Client: The target is regulatory protein RecX: MARSSKRSASEPTPGSLADLQAEADPRVVARTVVLRRLSSTARTRKDLHDDLIKREIPEAIADEVLDRFTELGLINDTDYAELFVASRRRSRGTARPVLRQELRRKGVGDDQIHAALEDISDEDEFDRARALVRSKHPSLARLDSATKQRRLMGLLMRRGYSAAVAAAAIRDEVNAEFEHDFTDD

The starting minibinder is: GIAEVMRKLRAKFAILQRNMDATAVAKAIGKGMEAEIRRLQGQIERIFAQRIELVQELHRLQREYILSHN

Co-folded model of the target and the binder:
């Protein structure tokens, strides 16, 4: 029959300052994280989504927040891919197949990768392949023609150029040398 | 006597009045804190909006720089 009542003194008083400070809004946390990540450079949606999930933000909230930043233009995988392509072509001169592979690793969708790479014309690819041949040709000058062509083809294919593009670039550089020579009468 | 009973009753009424007055002051303070919390929340949203605008401009300038060097 005897019932003993025992009050815990550790519970905060309703409406107290401590009670008001106990809550965290996961939407505010997610917005803060995403804005911080974007304050230095552009990021893919996948990179940001993975970060939010790692921080235990519920997926529905993460998608809601990322959709808002997408509407604002701060998350744009199409723009990311375009800028990535421009930067890598300047720094590495890599061909479209290697650029495609790197963008897939970043989580960019196939349609967006296609759009970013269609800015690279077949002429641009030929020009870059020709420039690579021109830069390597002097170091191979003592080799016979078949060996020289085989080595240039291997080099161009390792840089990501197709066999057709590589063959055309090698042919054009040889013809350009002969055309220059024939103008002297 | 009667005088002592009246004095005790007046003392009890004075305590009750002070308690009612303190409750009214606590409610007014609570309403003021709620208004300040709403004001601060609005200020936070304005700061987020300002930061978003700055990041948008930063990304626009970064894009122009990258593309202008191609």
């Amino acid at each position: 029959m005897a019932r003993s009542s025992k009050r815990s003194a550790s519970e905060p008083t309703p409406g107290s300052l401590a009670d008001l400070q106990a809550e965290a809004d996961p939407r505010v946390v997610a917005r803060t994280v995403v804005l911080r990540r974007l304050s230095s450079t552009a990021r893919t949606r996948k990179d940001l989504h993975d970060d939010l999930i790692k921080r235990e933000i519920p997926e529905a909230i993460a998608d809601e927040v990322l959709d808002r930043f997408t509407e604002l233009g701060l998350i744009n995988d199409t723009d990311y891919a375009e800028l990535f392509v421009a930067s890598r072509r300047r720094s590495r001169g890599t061909a479209r197949p290697v650029l495609r592979q790197e963008l897939r690793r970043k989580g960019v969708g196939d349609d967006q990768i296609h759009a970013a790479l269609e800015d690279i014309s077949d002429e641009d690819e030929f020009d870059r392949a020709r420039a690579l041949v021109r830069s390597k040709h002097p170091s191979l000058a003592r080799l016979d023609s078949a060996t020289k062509q085989r080595r240039l083809m291997g080099l161009l294919m390792r840089r990501g150029y197709s066999a057709a593009v590589a063959a055309a670039a090698i042919r054009d550089e040889v013809n350009a040398e002969f055309e220059h020579d024939f103008t002297d009468d | 006597g009667i005088a002592e009973v009246m004095r005790k009753l007046r003392a009890k009424f004075a305590i009750l009045q002070r308690n009612m007055d303190a409750t009214a002051v606590a409610k007014a303070i609570g309403k003021g804190m709620e208004a300040e919390i709403r004001r601060l929340q609005g200020q936070i949203e304005r700061i987020f909006a300002q930061r978003i605008e700055l990041v948008q401009e930063l990304h626009r300038l970064q894009r122009e720089y990258i593309l202008s060097h191609n």

Consultant: Every structure and binding outcome here comes from computed models of the complex, not from measurement.

Client: The binder's Phe48, on helix 2, rests against target Val28, Arg31 and Leu35. Is this binder improved by F48Y?

Consultant: It appears so in the prediction, and this candidate becomes the template for further mutations. Tyr48 keeps Arg31 and Leu35 but leaves Val28, so the contacts don't explain the gain.

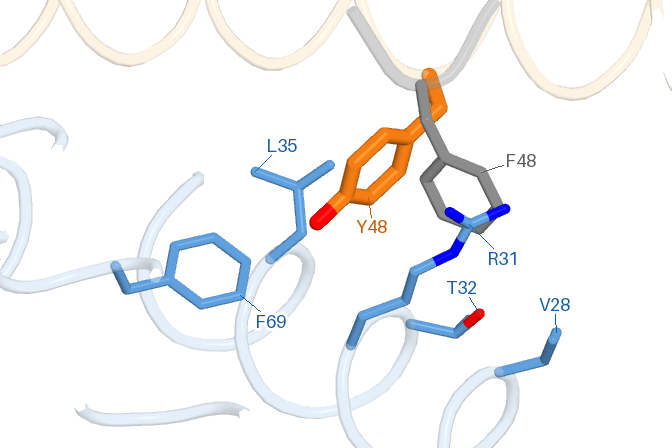
F48Y, with the old side chain gray, the new one orange, and target residues including Val28, Arg31 and Leu35 blue. In every panel, a dashed line is a polar contact in that particular model; the text counts only contacts that most of the models share.

Client: Binder Arg51, a turn along, touches target Leu35. Could you help me understand how R51I affects recognition?

Consultant: Predicted recognition improves greatly, and the template now carries both mutations. Ile51 still touches Leu35, but the binder shifts. On its helix 1, Leu9 reaches target Ser39 and Phe13 reaches target Leu35 and Arg36, while binder Val55 leaves Leu35. A compact hydrophobic residue probably suits this spot better than a long, positive one near the target's Arg36.

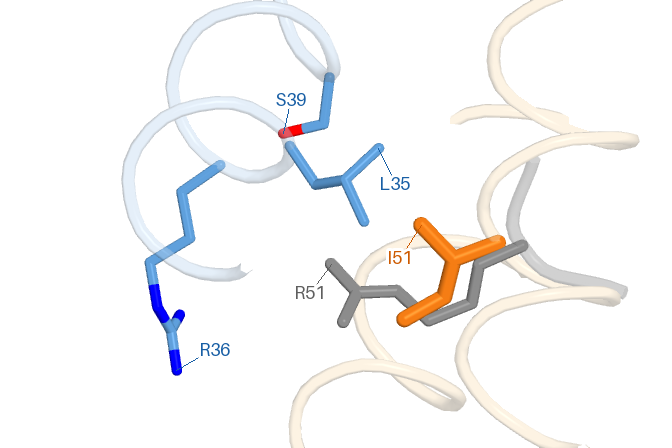
R51I beside target Leu35, Arg36 and Ser39.

Client: Binder His59, on helix 2, hydrogen-bonds to target Leu38's backbone and contacts Leu38, Thr41 and Ala42. Would H59M tighten or loosen the grip?

Consultant: Likely neither, by the prediction. Met59 trades those contacts for target Leu74, and that hydrophobic packing may offset the loss. The template keeps histidine.

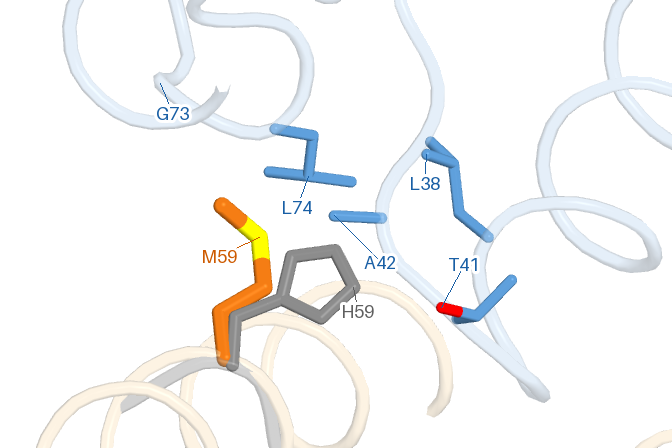
H59M among target Leu38, Thr41, Ala42 and Leu74.

Client: Binder Ile52, also on helix 2, nestles among target Leu35, Phe69, Leu72 and Leu74. Does I52M improve things?

Consultant: It appears not; predicted binding is far worse. The binder adopts a different pose, with Met52 only grazing Leu72. This hydrophobic patch seems to need isoleucine's branched shape, which a longer, flexible chain cannot supply. Ile52 stays.

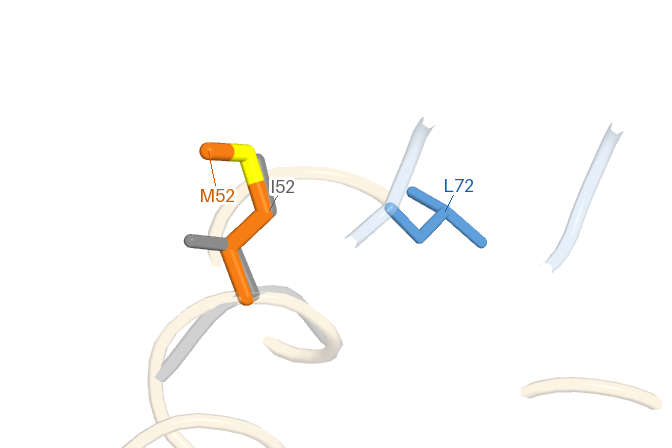
I52M near target Leu72, with the old binder laid onto the new pose.

Client: In the current template, Tyr48 touches target Arg31 and Leu35 and hydrogen-bonds to Thr32 and Val28's backbone. What does Y48H do to recognition?

Consultant: Modelled recognition looks essentially the same. His48 keeps the Thr32 bond and lies against Val28, Arg31 and Leu35. Binder Leu16 and Met20 gain target Thr32 and Val28 respectively, perhaps offsetting the lost backbone bond and binder Glu45's lost salt bridge to Arg31.

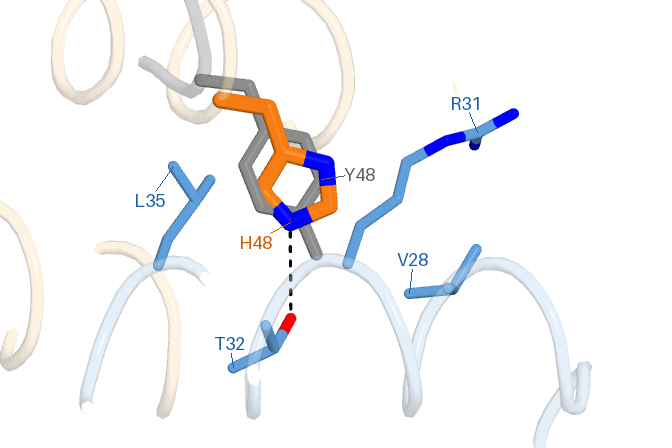
Y48H beside target Val28, Arg31, Thr32 and Leu35.

Client: Binder Val55, midway along helix 2, meets target Leu38, Ser39 and Leu74. Would V55I tighten or loosen the hold?

Consultant: Neither is expected. Ile55 adds target Leu35, and binder Met6 and Ala28 reach target Ser40 and Leu20. However, binder Ile52 loses Leu35 and Leu72, and Tyr48 loses its backbone bond. The extra bulk seems merely to redistribute contacts.

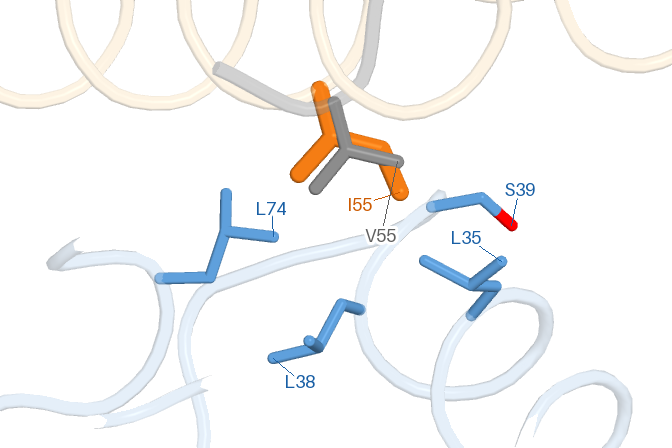
V55I among target Leu35, Leu38, Ser39 and Leu74.

Client: Binder Glu45, earlier on helix 2, forms a salt bridge with target Arg31. Is the binder improved by E45D?

Consultant: It appears not; predicted binding hardly changes. The shorter Asp45 has no steady target contact, Tyr48's backbone bond goes, and Ile52 leaves target Leu72. The bridge may contribute little.

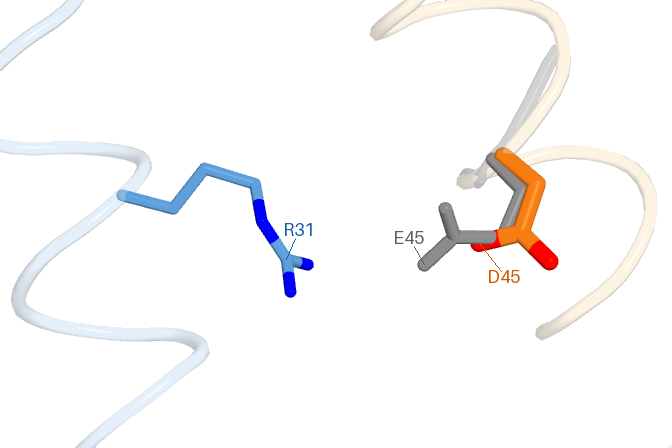
E45D near target Arg31.

Client: Returning to binder Tyr48, against target Val28, Arg31, Thr32 and Leu35, I wonder how Y48L affects recognition.

Consultant: Computed recognition is much the same. Leu48 only brushes Arg31, Thr32 and Leu35. Binder Leu16 gains target Thr32, while Ile52 and Val55 lose target Leu72 and Ser39. With Ile51 present, tyrosine's ring and hydrogen bonds seem dispensable, though the template retains it.

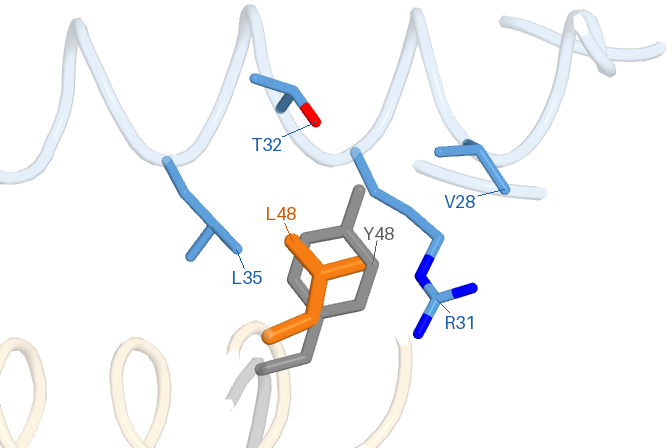
Y48L beside target Val28, Arg31, Thr32 and Leu35.

Client: Would E45A, removing the binder's charge opposite target Arg31, tighten or loosen the grip?

Consultant: Probably neither, according to the model. Ala45 makes no lasting target contact. As with aspartate, this suggests the salt bridge is optional, perhaps because water competes for those charges.

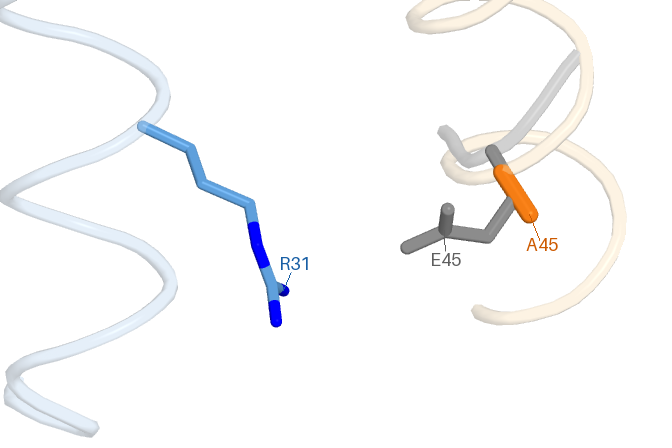
E45A near target Arg31.

Client: Binder Leu67, near the end of helix 2, leans on target Leu83. Is L67M an improvement?

Consultant: Apparently not; predicted binding holds level. Met67 also touches Leu83, so either hydrophobic side chain seems adequate.

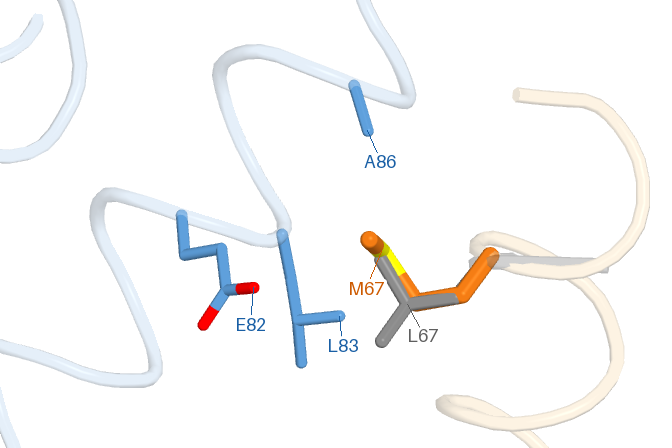
L67M beside target Glu82, Leu83 and Ala86.

Client: Binder Ala24, on helix 1, just skims target Leu20 and Gln21. Can you explain the effect of A24Y on recognition?

Consultant: Recognition is predicted to stay about the same. Tyr24 settles against target Leu17, Leu20 and Gln21, and binder Met20 reaches target Val28, but Ile52 loses target Leu72. Extra packing here apparently brings no net benefit.

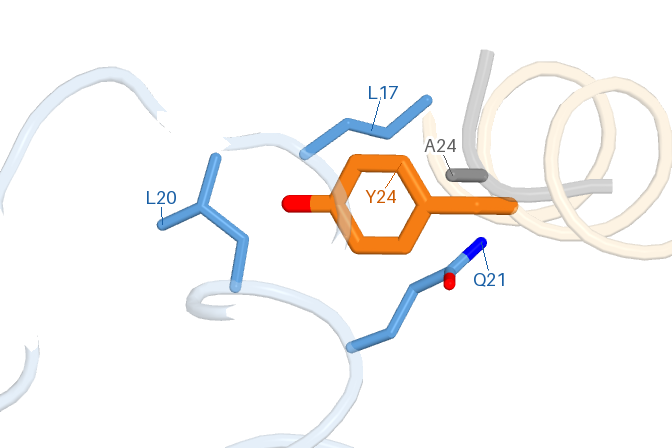
A24Y beside target Leu17, Leu20 and Gln21.

Client: Binder Leu58, on helix 2, lies over target Ser39 and Ser40. Would L58Y tighten or loosen the grip?

Consultant: Loosen it, the prediction says, so Leu58 stays. Tyr58 touches both serines and binder Ala28 gains target Leu20, but His59 loses target Thr41 and Ala42, and binder Gln62 loses its hydrogen bond to Ser40's backbone. The bigger ring may push this stretch of helix away from the target.

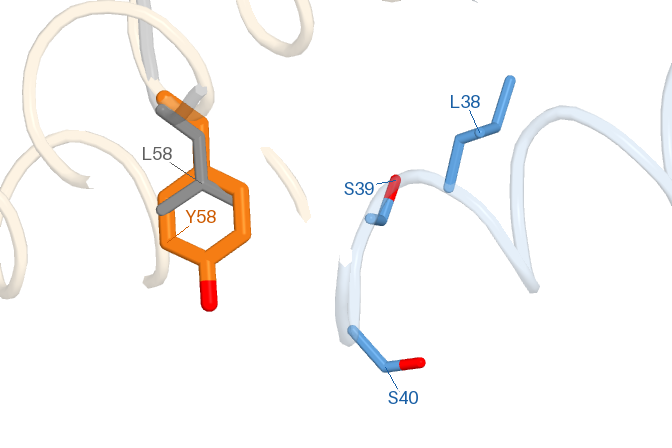
L58Y beside target Leu38, Ser39 and Ser40.

Client: Binder Arg63, late in helix 2, forms salt bridges with target Asp79 and Glu82 and touches Leu83. Is the binder improved by R63K?

Consultant: It appears not; modelled binding is similar. Lys63 keeps Asp79 and Leu83 but drops Glu82. Binder Ala28 gains target Leu20, and Tyr48 loses its backbone bond. Either positive residue seems to satisfy this acidic patch.

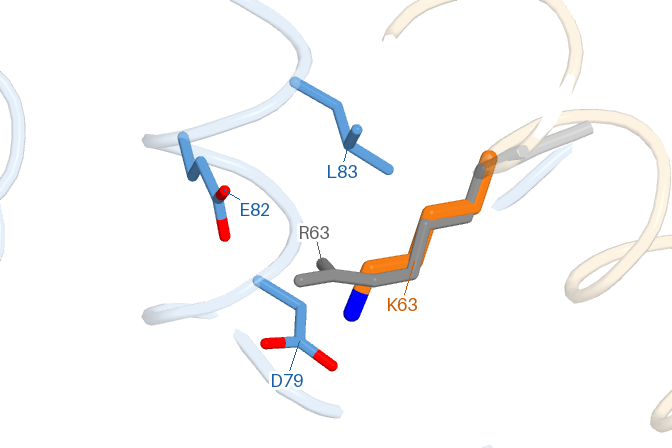
R63K beside target Asp79, Glu82 and Leu83.

Client: Binder Met6, early in helix 1, scarcely reaches target Ser39 and Ser40. How does M6N affect recognition?

Consultant: It looks essentially unchanged in the prediction. Asn6 only grazes Ser39, and binder Leu58 loses Ser40. This position is probably too peripheral to matter much.

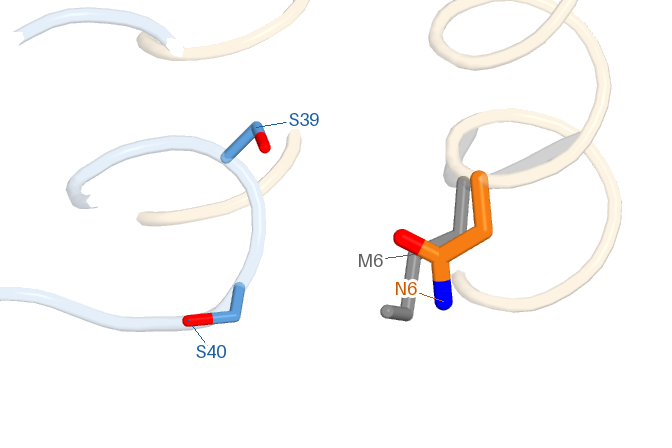
M6N near target Ser39 and Ser40.

Client: Binder Gln17, on helix 1, hydrogen-bonds to target Gln21. Would Q17T tighten or loosen the hold?

Consultant: It is expected to loosen it, so Gln17 stays. Thr17 loses that bond and merely brushes target Arg36. Tyr48's backbone bond and Ile52's contact with target Leu72 also go, but E45D loses those without penalty. The likelier cause is that threonine is too short to reach Gln21.

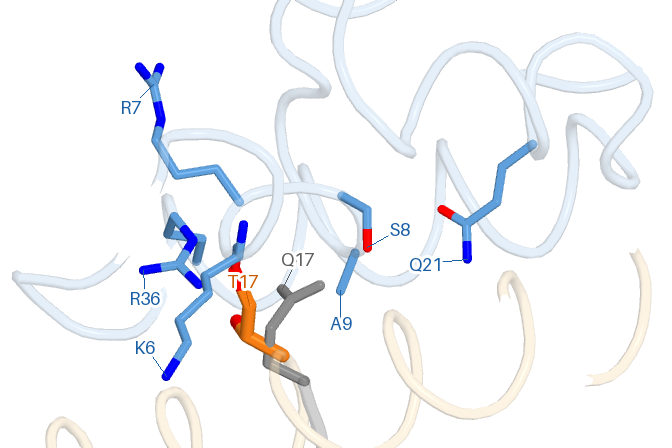
Q17T with target residues including Gln21 and Arg36.

Client: Binder Met20, a turn along, lightly touches target Gln21, Val28 and Thr32. Is this binder improved by M20K?

Consultant: It appears not; predicted binding is about equal. Lys20 hydrogen-bonds to Thr32 and binder Asn70 gains target Ala86, while Phe13 loses target Ser39 and Tyr48 its backbone bond. The changes plausibly cancel.

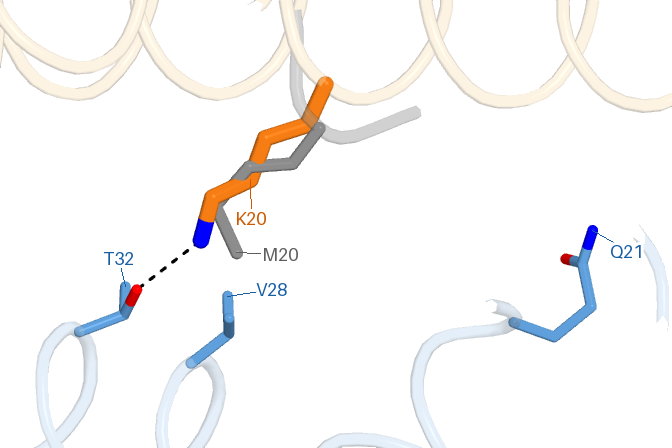
M20K beside target Gln21, Val28 and Thr32.

Client: Which candidate is best overall?

Consultant: The template carrying only F48Y and R51I, which has a confidently modelled interface and is predicted to bind far better than the starting design: GIAEVMRKLRAKFAILQRNMDATAVAKAIGKGMEAEIRRLQGQIERIYAQIIELVQELHRLQREYILSHN

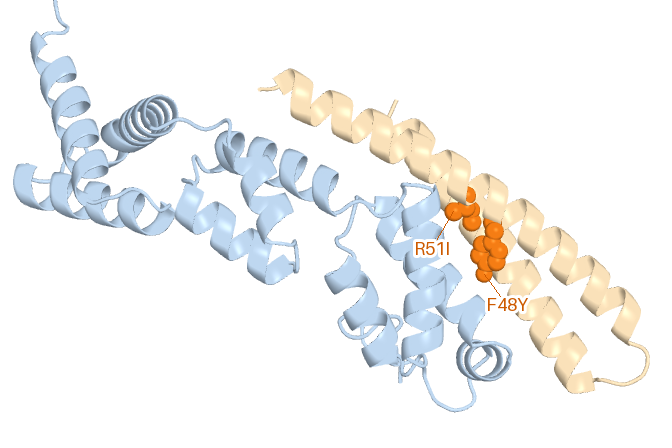
The final complex, with the target pale blue, the binder pale orange, and the F48Y and R51I side chains as orange spheres.

Client: So what does this target want from a binder?

Consultant: The predictions favor a hydrophobic face on helix 2, with binder Ile51, Ile52 and Val55 covering target Leu35, Leu38, Phe69, Leu72 and Leu74, supported by binder Leu9 and Phe13. Compact, branched side chains suit that core. At binder position 48, tyrosine is preferred to phenylalanine, though histidine and leucine match it once Ile51 is present.

Around the core, they favor binder Gln17 reaching target Gln21, leucine at 58 with Gln62 bonding to the target's backbone, and arginine or lysine at 63 facing target Asp79. Binder positions 6, 20, 24, 45, 59 and 67 tolerate the substitutions tried. The predictions argue against arginine at 51, tyrosine at 58, threonine at 17 and, strongly, methionine at 52.